# An antibody Fv against an ascorbate-specific PTS IIB component

The target was the ascorbate-specific IIB component of the PTS system from Entomoplasmatales.

Target sequence: MKFVAVCGQGLGSSLIIEMSIRDILISMGRDDIEVEHTNLNSFNNGDPSIDAVICGIDLADSIDFENKIVLNNLLDKEEIEEKLSEFFKENAM

Starting Fv, with heavy (HC) and light (LC) chains each numbered sequentially: VH: DVQLQESGPGLVKPSQSLSLTCSVTGYSITDDSILNWIRQFPGNKLEWMGYIFDDGIIVYNPSLKNRVSITRDTSKNQFFLKLNSVTAEDTARYYCTRLYYYFTYWGQGTLVTVSA VL: DIVMTQSQKFMSTSVGDRVSITCKASQNIRSTVAWYQQKPGQSPKLLIYSASNRATGVPDRFTGSGSGTDFTLTINNMKSEDLADYFCQQLYRTNQTFGAGTKLELK

Predicted starting complex, target first:
Amino acid sequence: MKFVAVCGQGLGSSLIIEMSIRDILISMGRDDIEVEHTNLNSFNNGDPSIDAVICGIDLADSIDFENKIVLNNLLDKEEIEEKLSEFFKENAM
Amino acid sequence: DVQLQESGPGLVKPSQSLSLTCSVTGYSITDDSILNWIRQFPGNKLEWMGYIFDDGIIVYNPSLKNRVSITRDTSKNQFFLKLNSVTAEDTARYYCTRLYYYFTYWGQGTLVTVSA
Amino acid sequence: DIVMTQSQKFMSTSVGDRVSITCKASQNIRSTVAWYQQKPGQSPKLLIYSASNRATGVPDRFTGSGSGTDFTLTINNMKSEDLADYFCQQLYRTNQTFGAGTKLELK
């Protein structure tokens, strides 16, 4: 299972989000989920290996992907955990 | 190999501004990383001052945000610290650092003394 | 701000000892803790990331443990080159904070 963090230009903010998501997933007992990061220009919405995309509210309308986890604050680990928990419940994971 | 090197004046007078340069070799500062300024006071206390992402987004320590600015020059592969209205309490060794995933790379640090 | 407390400012130890350095966070930070070693005249060096993972080149005698609020750096079979200052750091919030440090000294 693979989640992809998508940011605008540059990969620095995608990197910190990836690190944060990975840390939260480990703490939730879900170290089985792979996490990657990319920017909007490099994102492949046709990649069948991607199960969810994580992005900020500023990019949500620009990303054509069904399973989006949209964050108000990309640096808020409590929000990340809350949104991941909601996603798992809604998708029977 | 990734290397970071701090440079700037070692002595600054109170009420003036402290300006430092971090020169980076071994990778482009627009590549995937987070660049920080961290200072270490006499007595070894460490304080994170702020970082700049590779896309140019900046985050400051809230306790310093009215005095600190971080900028960069991608053509020179350098990033900069400016700290305004300094006092003797700003005397410290200033480090530039790189966070890439879970690893932090540190420069050698430069001592800045604030004295009349 | 998240306060990182290293209650032991100094620790006296001997070569060959098992040494445990503690760090307590003021709130749950999951496993988002790094440990650094700093020898006199040197920059801090990353030892442990994500509470328990050794950085590249760090000897097996260094181990990190803990989650939530209580974290420990353990040095098994302490060596003279391990005499240094040790700092914990949280990376849970963007406003990163450090412990005040623990200095290892010879008895």

None of these binders was made or assayed; all structures and binding effects are computed predictions.

## HC D54H

Carrying HC D54H, the binder was predicted to bind far more weakly than its parent, the starting design. HC Asp54 had hydrogen-bonded to the backbone of target Gly12. With histidine, no reliable complex emerged; the bulkier ring may have fitted poorly against this loop.

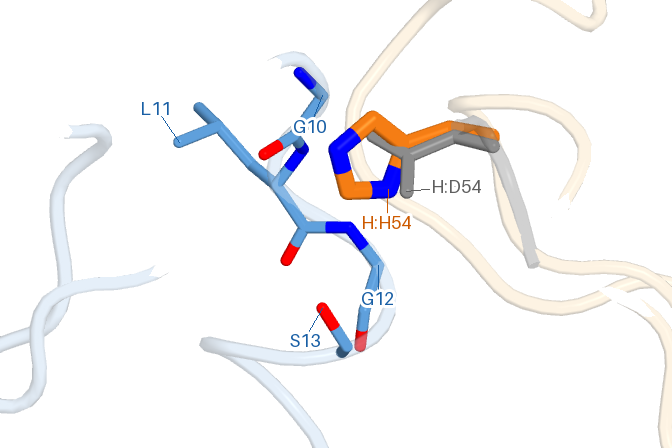
HC D54H overlaid on the parent's pose near target Gly12 and Ser13, with the old side chain gray, the new one orange and the target blue. The close-ups each come from a single predicted structure, whose polar contacts are dashed; the discussion ignores those that don't recur across predictions.

## HC Y101G / LC Y92F

As a result of HC Y101G / LC Y92F, predicted affinity was essentially neither gained nor lost. HC Tyr101 had rested against target Leu15, Glu18 and Met19, whereas glycine only grazed Ile16 and Met19. LC Phe92 preserved the packing and backbone hydrogen bond at target Lys77, and added a backbone bond to Glu78, which it still lay against. The effects may have offset each other, and the parent was retained.

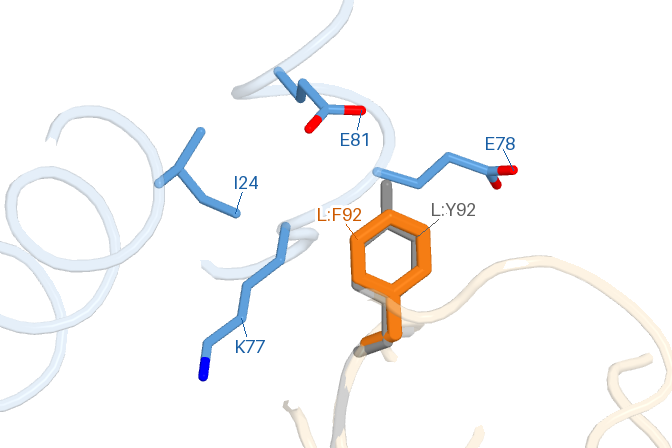
LC Y92F beside target Lys77 and Glu78, with the parent overlaid on the new pose.

## LC R30N

The LC R30N substitution compromised predicted affinity. LC Arg30 had formed a salt bridge with target Glu81, which the shorter, neutral asparagine could not reproduce. That loss was a plausible cause, although the new pose was uncertain.

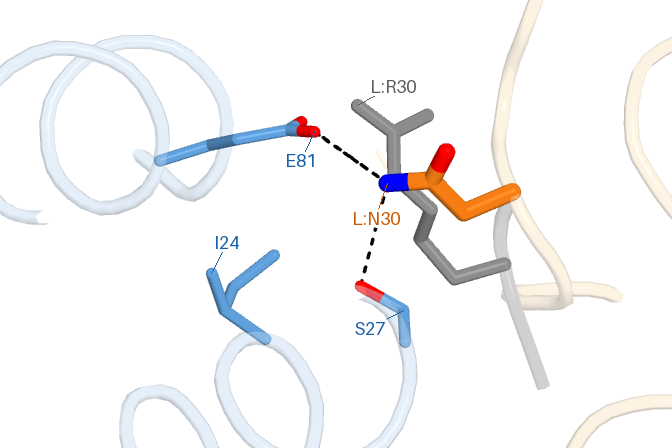
LC R30N near target Ser27 and Glu81.

## HC Y101F / LC Y92G

Swapping in HC Y101F / LC Y92G gave a much weaker binder in the model, with no dependable pose. HC Phe101 lacked only a hydroxyl, while LC Gly92 lacked the whole ring that had covered target Lys77 and Glu78. The missing ring was the likelier culprit, but neither substitution was tested alone.

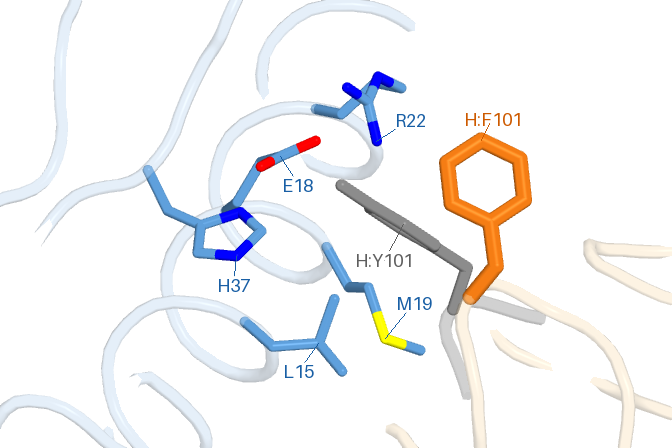
HC Y101F overlaid on the parent's pose near target Leu15, Glu18 and Met19.

## LC N53Y/Y92F

With LC N53Y/Y92F, predicted binding came out stronger, and this candidate became the parent. In CDR-L2, LC Asn53 had made no lasting contact; tyrosine reached target Ile26 and hydrogen-bonded to Asp31, matching a nonpolar neighbor with its ring and a polar one with its hydroxyl. LC Phe92 maintained the contacts with target Lys77 and Glu78, while HC Tyr102 switched its hydrogen bond from target Asp23 to Arg22. The added contacts offered an explanation, though the credit belonged to the pair.

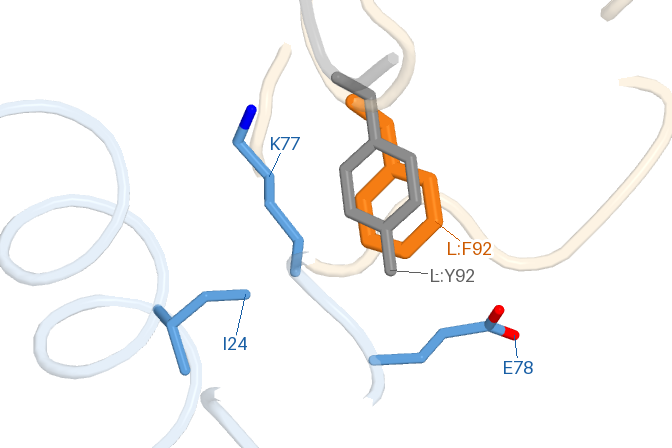
LC Y92F beside target Lys77 and Glu78.

## HC F53L/Y101K

The modeled complex suggested that HC F53L/Y101K left binding about the same, so the parent stayed. HC Leu53 held on to target Gly12 and Ile16 but gave up Ser13. HC Lys101 exchanged the ring's packing on target Leu15, Glu18 and His37 for a salt bridge to Glu18, perhaps an even trade.

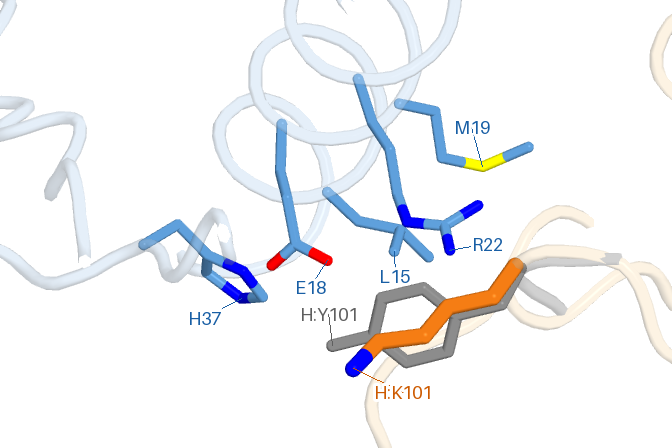
HC Y101K near target Leu15, Glu18 and His37.

## HC D32V / LC F92Q

Carrying HC D32V / LC F92Q, the binder was severely impaired in predicted binding and could not be placed reliably. In this parent, HC Asp32 had only brushed target Leu11, Leu15 and His37, whereas LC Phe92 had lain against Lys77 and Glu78. Losing that flat, nonpolar surface may have mattered more than losing the carboxylate.

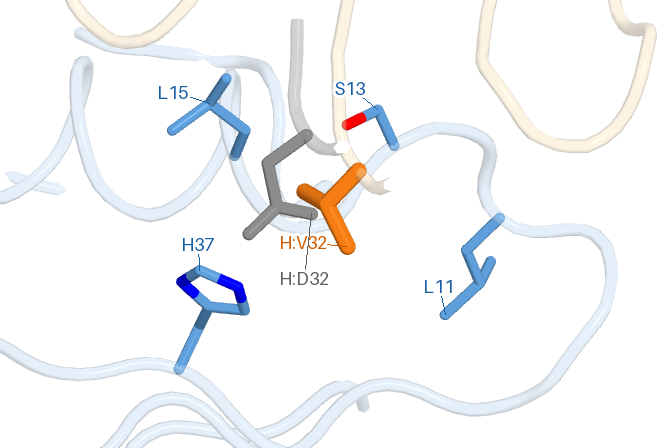
HC D32V near target Leu11, Leu15 and His37.

## HC D32E / LC F92N

As a result of HC D32E / LC F92N, much of the predicted affinity was lost, and the pose was again unresolved. HC Glu32 preserved the charge near target His37, while LC Asn92 put a small amide in place of the ring. The recurring loss pointed toward LC position 92 without isolating it.

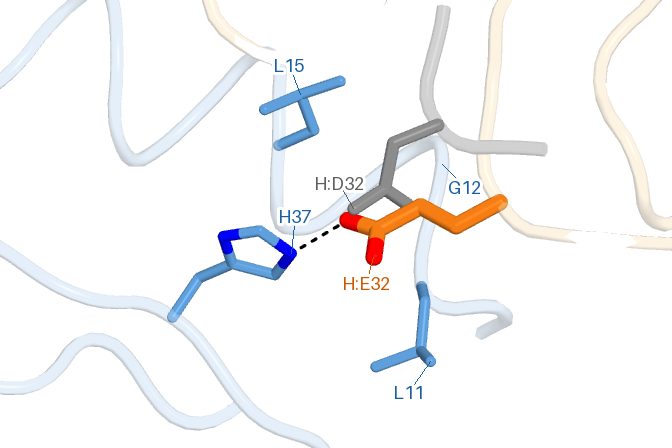
HC D32E near target Leu15 and His37.

## HC Y101K / LC Y53R

The HC Y101K / LC Y53R pair reduced predicted affinity. This time HC Lys101 merely skimmed target Leu15 and formed no salt bridge. LC Arg53 still touched target Ile26, but lost the bond to Asp31 and lay near the like-charged Arg22. HC Phe53 also left target Ile16, so several changes could have contributed.

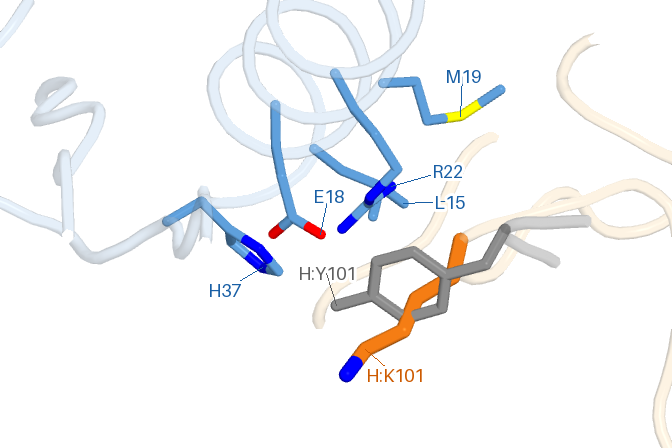
HC Y101K near target Leu15, Glu18 and Arg22.

## LC Y53K

Swapping in LC Y53K left a far weaker predicted binder with no trustworthy pose. Lysine might have paired with target Asp31, but it lacked tyrosine's broad, flat face for Ile26. Positive charge alone was apparently no replacement.

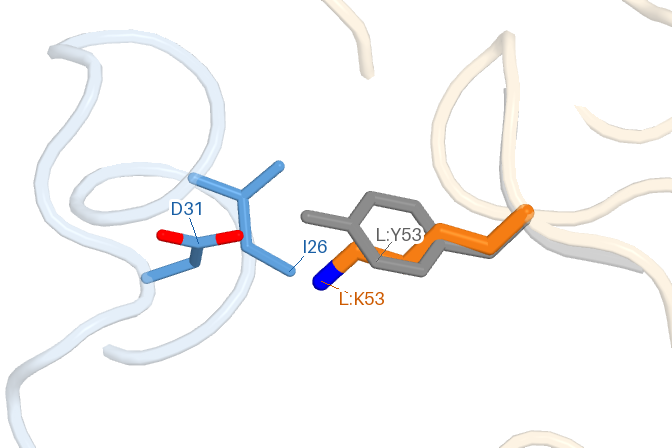
LC Y53K overlaid on the parent's pose near target Ile26 and Asp31.

## LC S31T

With LC S31T, computed binding came out stronger, and the substitution was carried forward. Both side chains sat against target Ser27, and HC Tyr102 lost its hydrogen bond to target Arg22. These contacts did not explain the gain; threonine's extra methyl may have improved the fit or steadied CDR-L1.

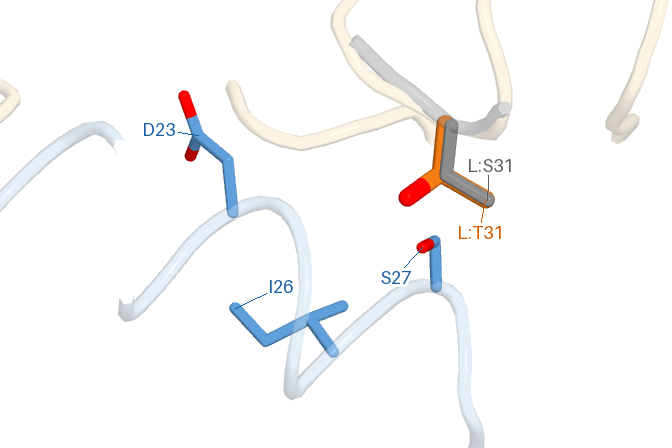
LC S31T near target Ile26 and Ser27.

## LC T32V

The modeled complex suggested that LC T32V tightened binding, making this candidate the parent. Like threonine, valine nestled against target Asp23 and Lys77. Replacing a hydroxyl with a methyl preserved the shape and may have avoided burying an unpaired polar group. Elsewhere, HC Asp32 gained packing on target Leu15, and HC Asp54 lost a hydrogen bond to target Ser13.

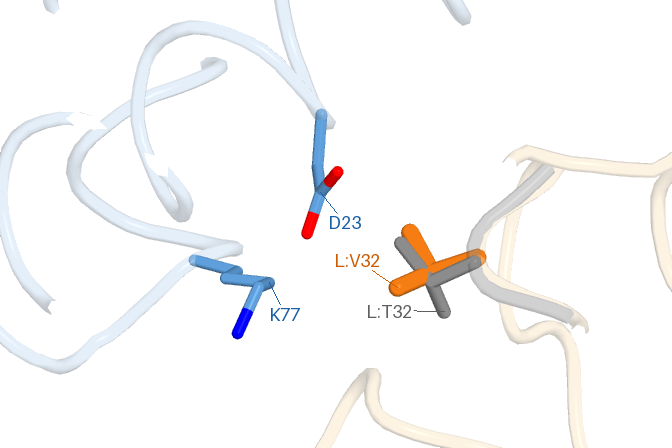
LC T32V beside target Asp23 and Lys77.

## HC I34V / LC T31E

Carrying HC I34V / LC T31E, the binder was impaired in predicted binding. HC Ile34 had spanned target Leu15 and Ile16, but the shorter valine reached only Ile16. LC Glu31 stayed against target Ser27, bringing a charge without a salt bridge. Either change could have been costly.

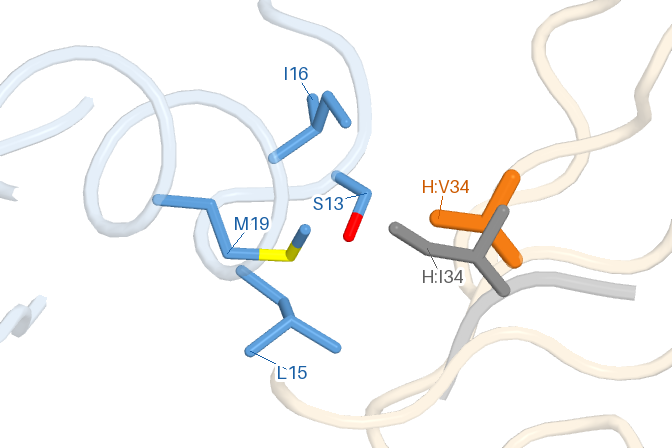
HC I34V near target Leu15 and Ile16.

## HC D32Q/Y101N

As a result of HC D32Q/Y101N, predicted affinity was lost. HC Gln32 retained a hydrogen bond to target His37 while its packing shifted from Leu15 to Leu11. HC Asn101 surrendered tyrosine's packing on target Leu15 and Glu18 and its hydrogen bond to Glu18, and HC Tyr102 came away from target Arg22. Thinner coverage of this helix was a plausible cause.

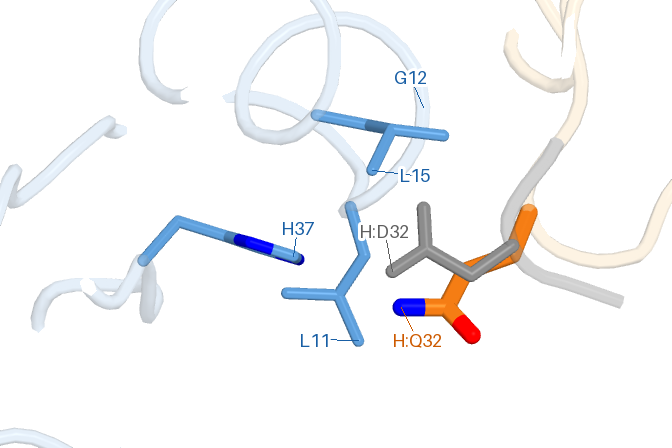
HC D32Q near target Leu11, Leu15 and His37.

## HC F53D/T104I

The HC F53D/T104I pair boosted predicted affinity and entered the parent. HC Phe53 had leaned on target Ser13 and Ile16; aspartate released Ile16 but hydrogen-bonded to Ser13, a fitting partner for a small acceptor. HC position 104 made no persistent target contact before or after, so any contribution was probably indirect. The gain, which could not be divided between the substitutions, came despite HC Asp32 losing target Leu15 and His37.

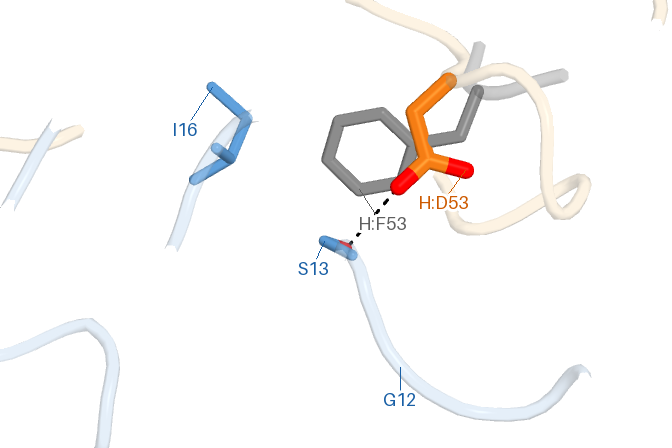
HC F53D near target Ser13 and Ile16.

## HC Y101W

Swapping in HC Y101W produced a weaker binder in the prediction. Tryptophan covered target Leu15, Glu18 and Met19 and extended to Arg22, but lost tyrosine's hydrogen bond to Glu18. The larger ring apparently did not repay that loss or fitted less comfortably.

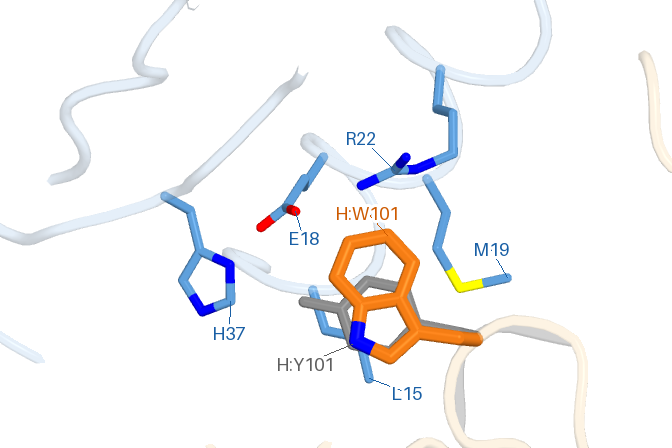
HC Y101W near target Leu15, Glu18, Met19 and Arg22.

## HC D54G

With HC D54G, predicted binding came out about equal to that of the parent, which was kept. HC Asp54 no longer had a stable target contact, and glycine made none, although HC Asp32 regained its bond to target His37. The earlier penalty for histidine may thus have reflected bulk, or a role that aspartate had since lost.

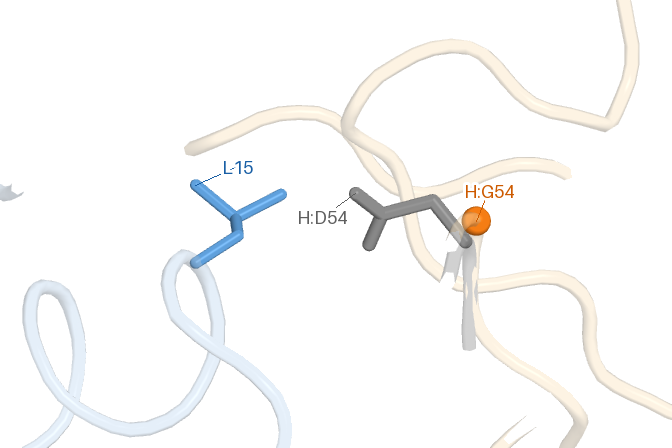
HC D54G with target Leu15.

## LC Y53R

The modeled complex suggested that LC Y53R hardly changed binding, and tyrosine was retained. Arginine preserved the packing on target Ile26 and replaced the hydrogen bond to Asp31 with packing and a salt bridge. Its flat guanidinium group may have imitated the ring better than lysine could. The earlier loss with arginine had involved another parent, a second substitution and a position near target Arg22.

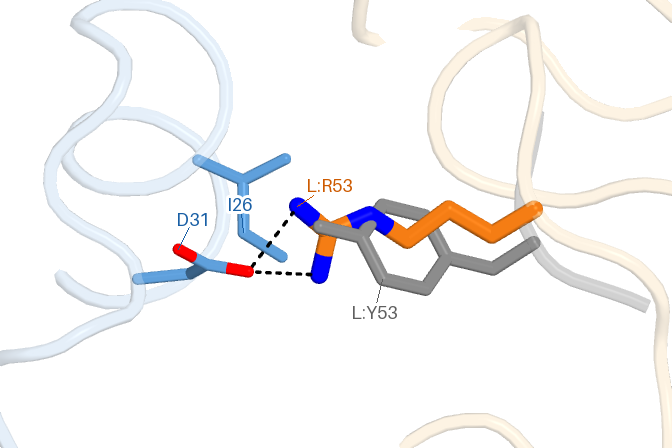
LC Y53R beside target Ile26 and Asp31.

## The final design

The best design combined HC F53D/T104I with LC S31T/T32V/N53Y/Y92F. It had a confidently modeled interface and was predicted to bind far better than the starting Fv.

Final sequence: VH: DVQLQESGPGLVKPSQSLSLTCSVTGYSITDDSILNWIRQFPGNKLEWMGYIDDDGIIVYNPSLKNRVSITRDTSKNQFFLKLNSVTAEDTARYYCTRLYYYFIYWGQGTLVTVSA VL: DIVMTQSQKFMSTSVGDRVSITCKASQNIRTVVAWYQQKPGQSPKLLIYSASYRATGVPDRFTGSGSGTDFTLTINNMKSEDLADYFCQQLFRTNQTFGAGTKLELK

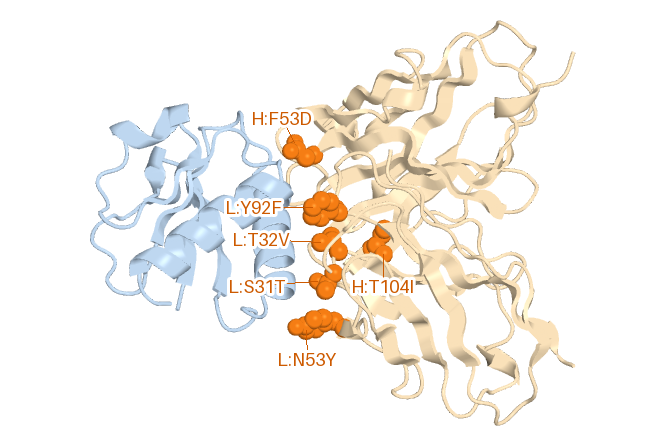
The final complex, with the target pale blue, the binder pale orange and side chains that differ from the start as orange spheres.

## What the predictions favored

Along the target helix from Leu15 to Ser27, the predictions favored nonpolar packing with well-placed hydrogen bonds. HC Ile34 covered Leu15 and Ile16, aided at Ile16 by HC Tyr51. HC Tyr101 covered Leu15, Glu18 and Met19 and bonded to Glu18, while HC Tyr102 lay against Arg22 and bonded to Asp23. HC Asp53 supplied an acceptor for target Ser13 in the preceding loop.

On the light chain, they favored small branched residues: LC Thr31 against target Ser27, and LC Val32 against Asp23 and Lys77. LC Arg30 provided a positive charge for target Glu81. LC position 53 suited tyrosine or arginine, each able to pack on target Ile26 while engaging Asp31. An aromatic ring at LC position 92 covered target Lys77 and Glu78, with the backbones of LC Leu91 and Phe92 bonding to Lys77.

The predictions argued against histidine at HC 54, tryptophan at HC 101, asparagine at LC 30 and lysine at LC 53. Every candidate lacking the ring at LC 92 was also predicted to bind far worse, though each carried a second substitution. Changes at HC 32, and the shorter valine at HC 34, were likewise disfavored only in combination.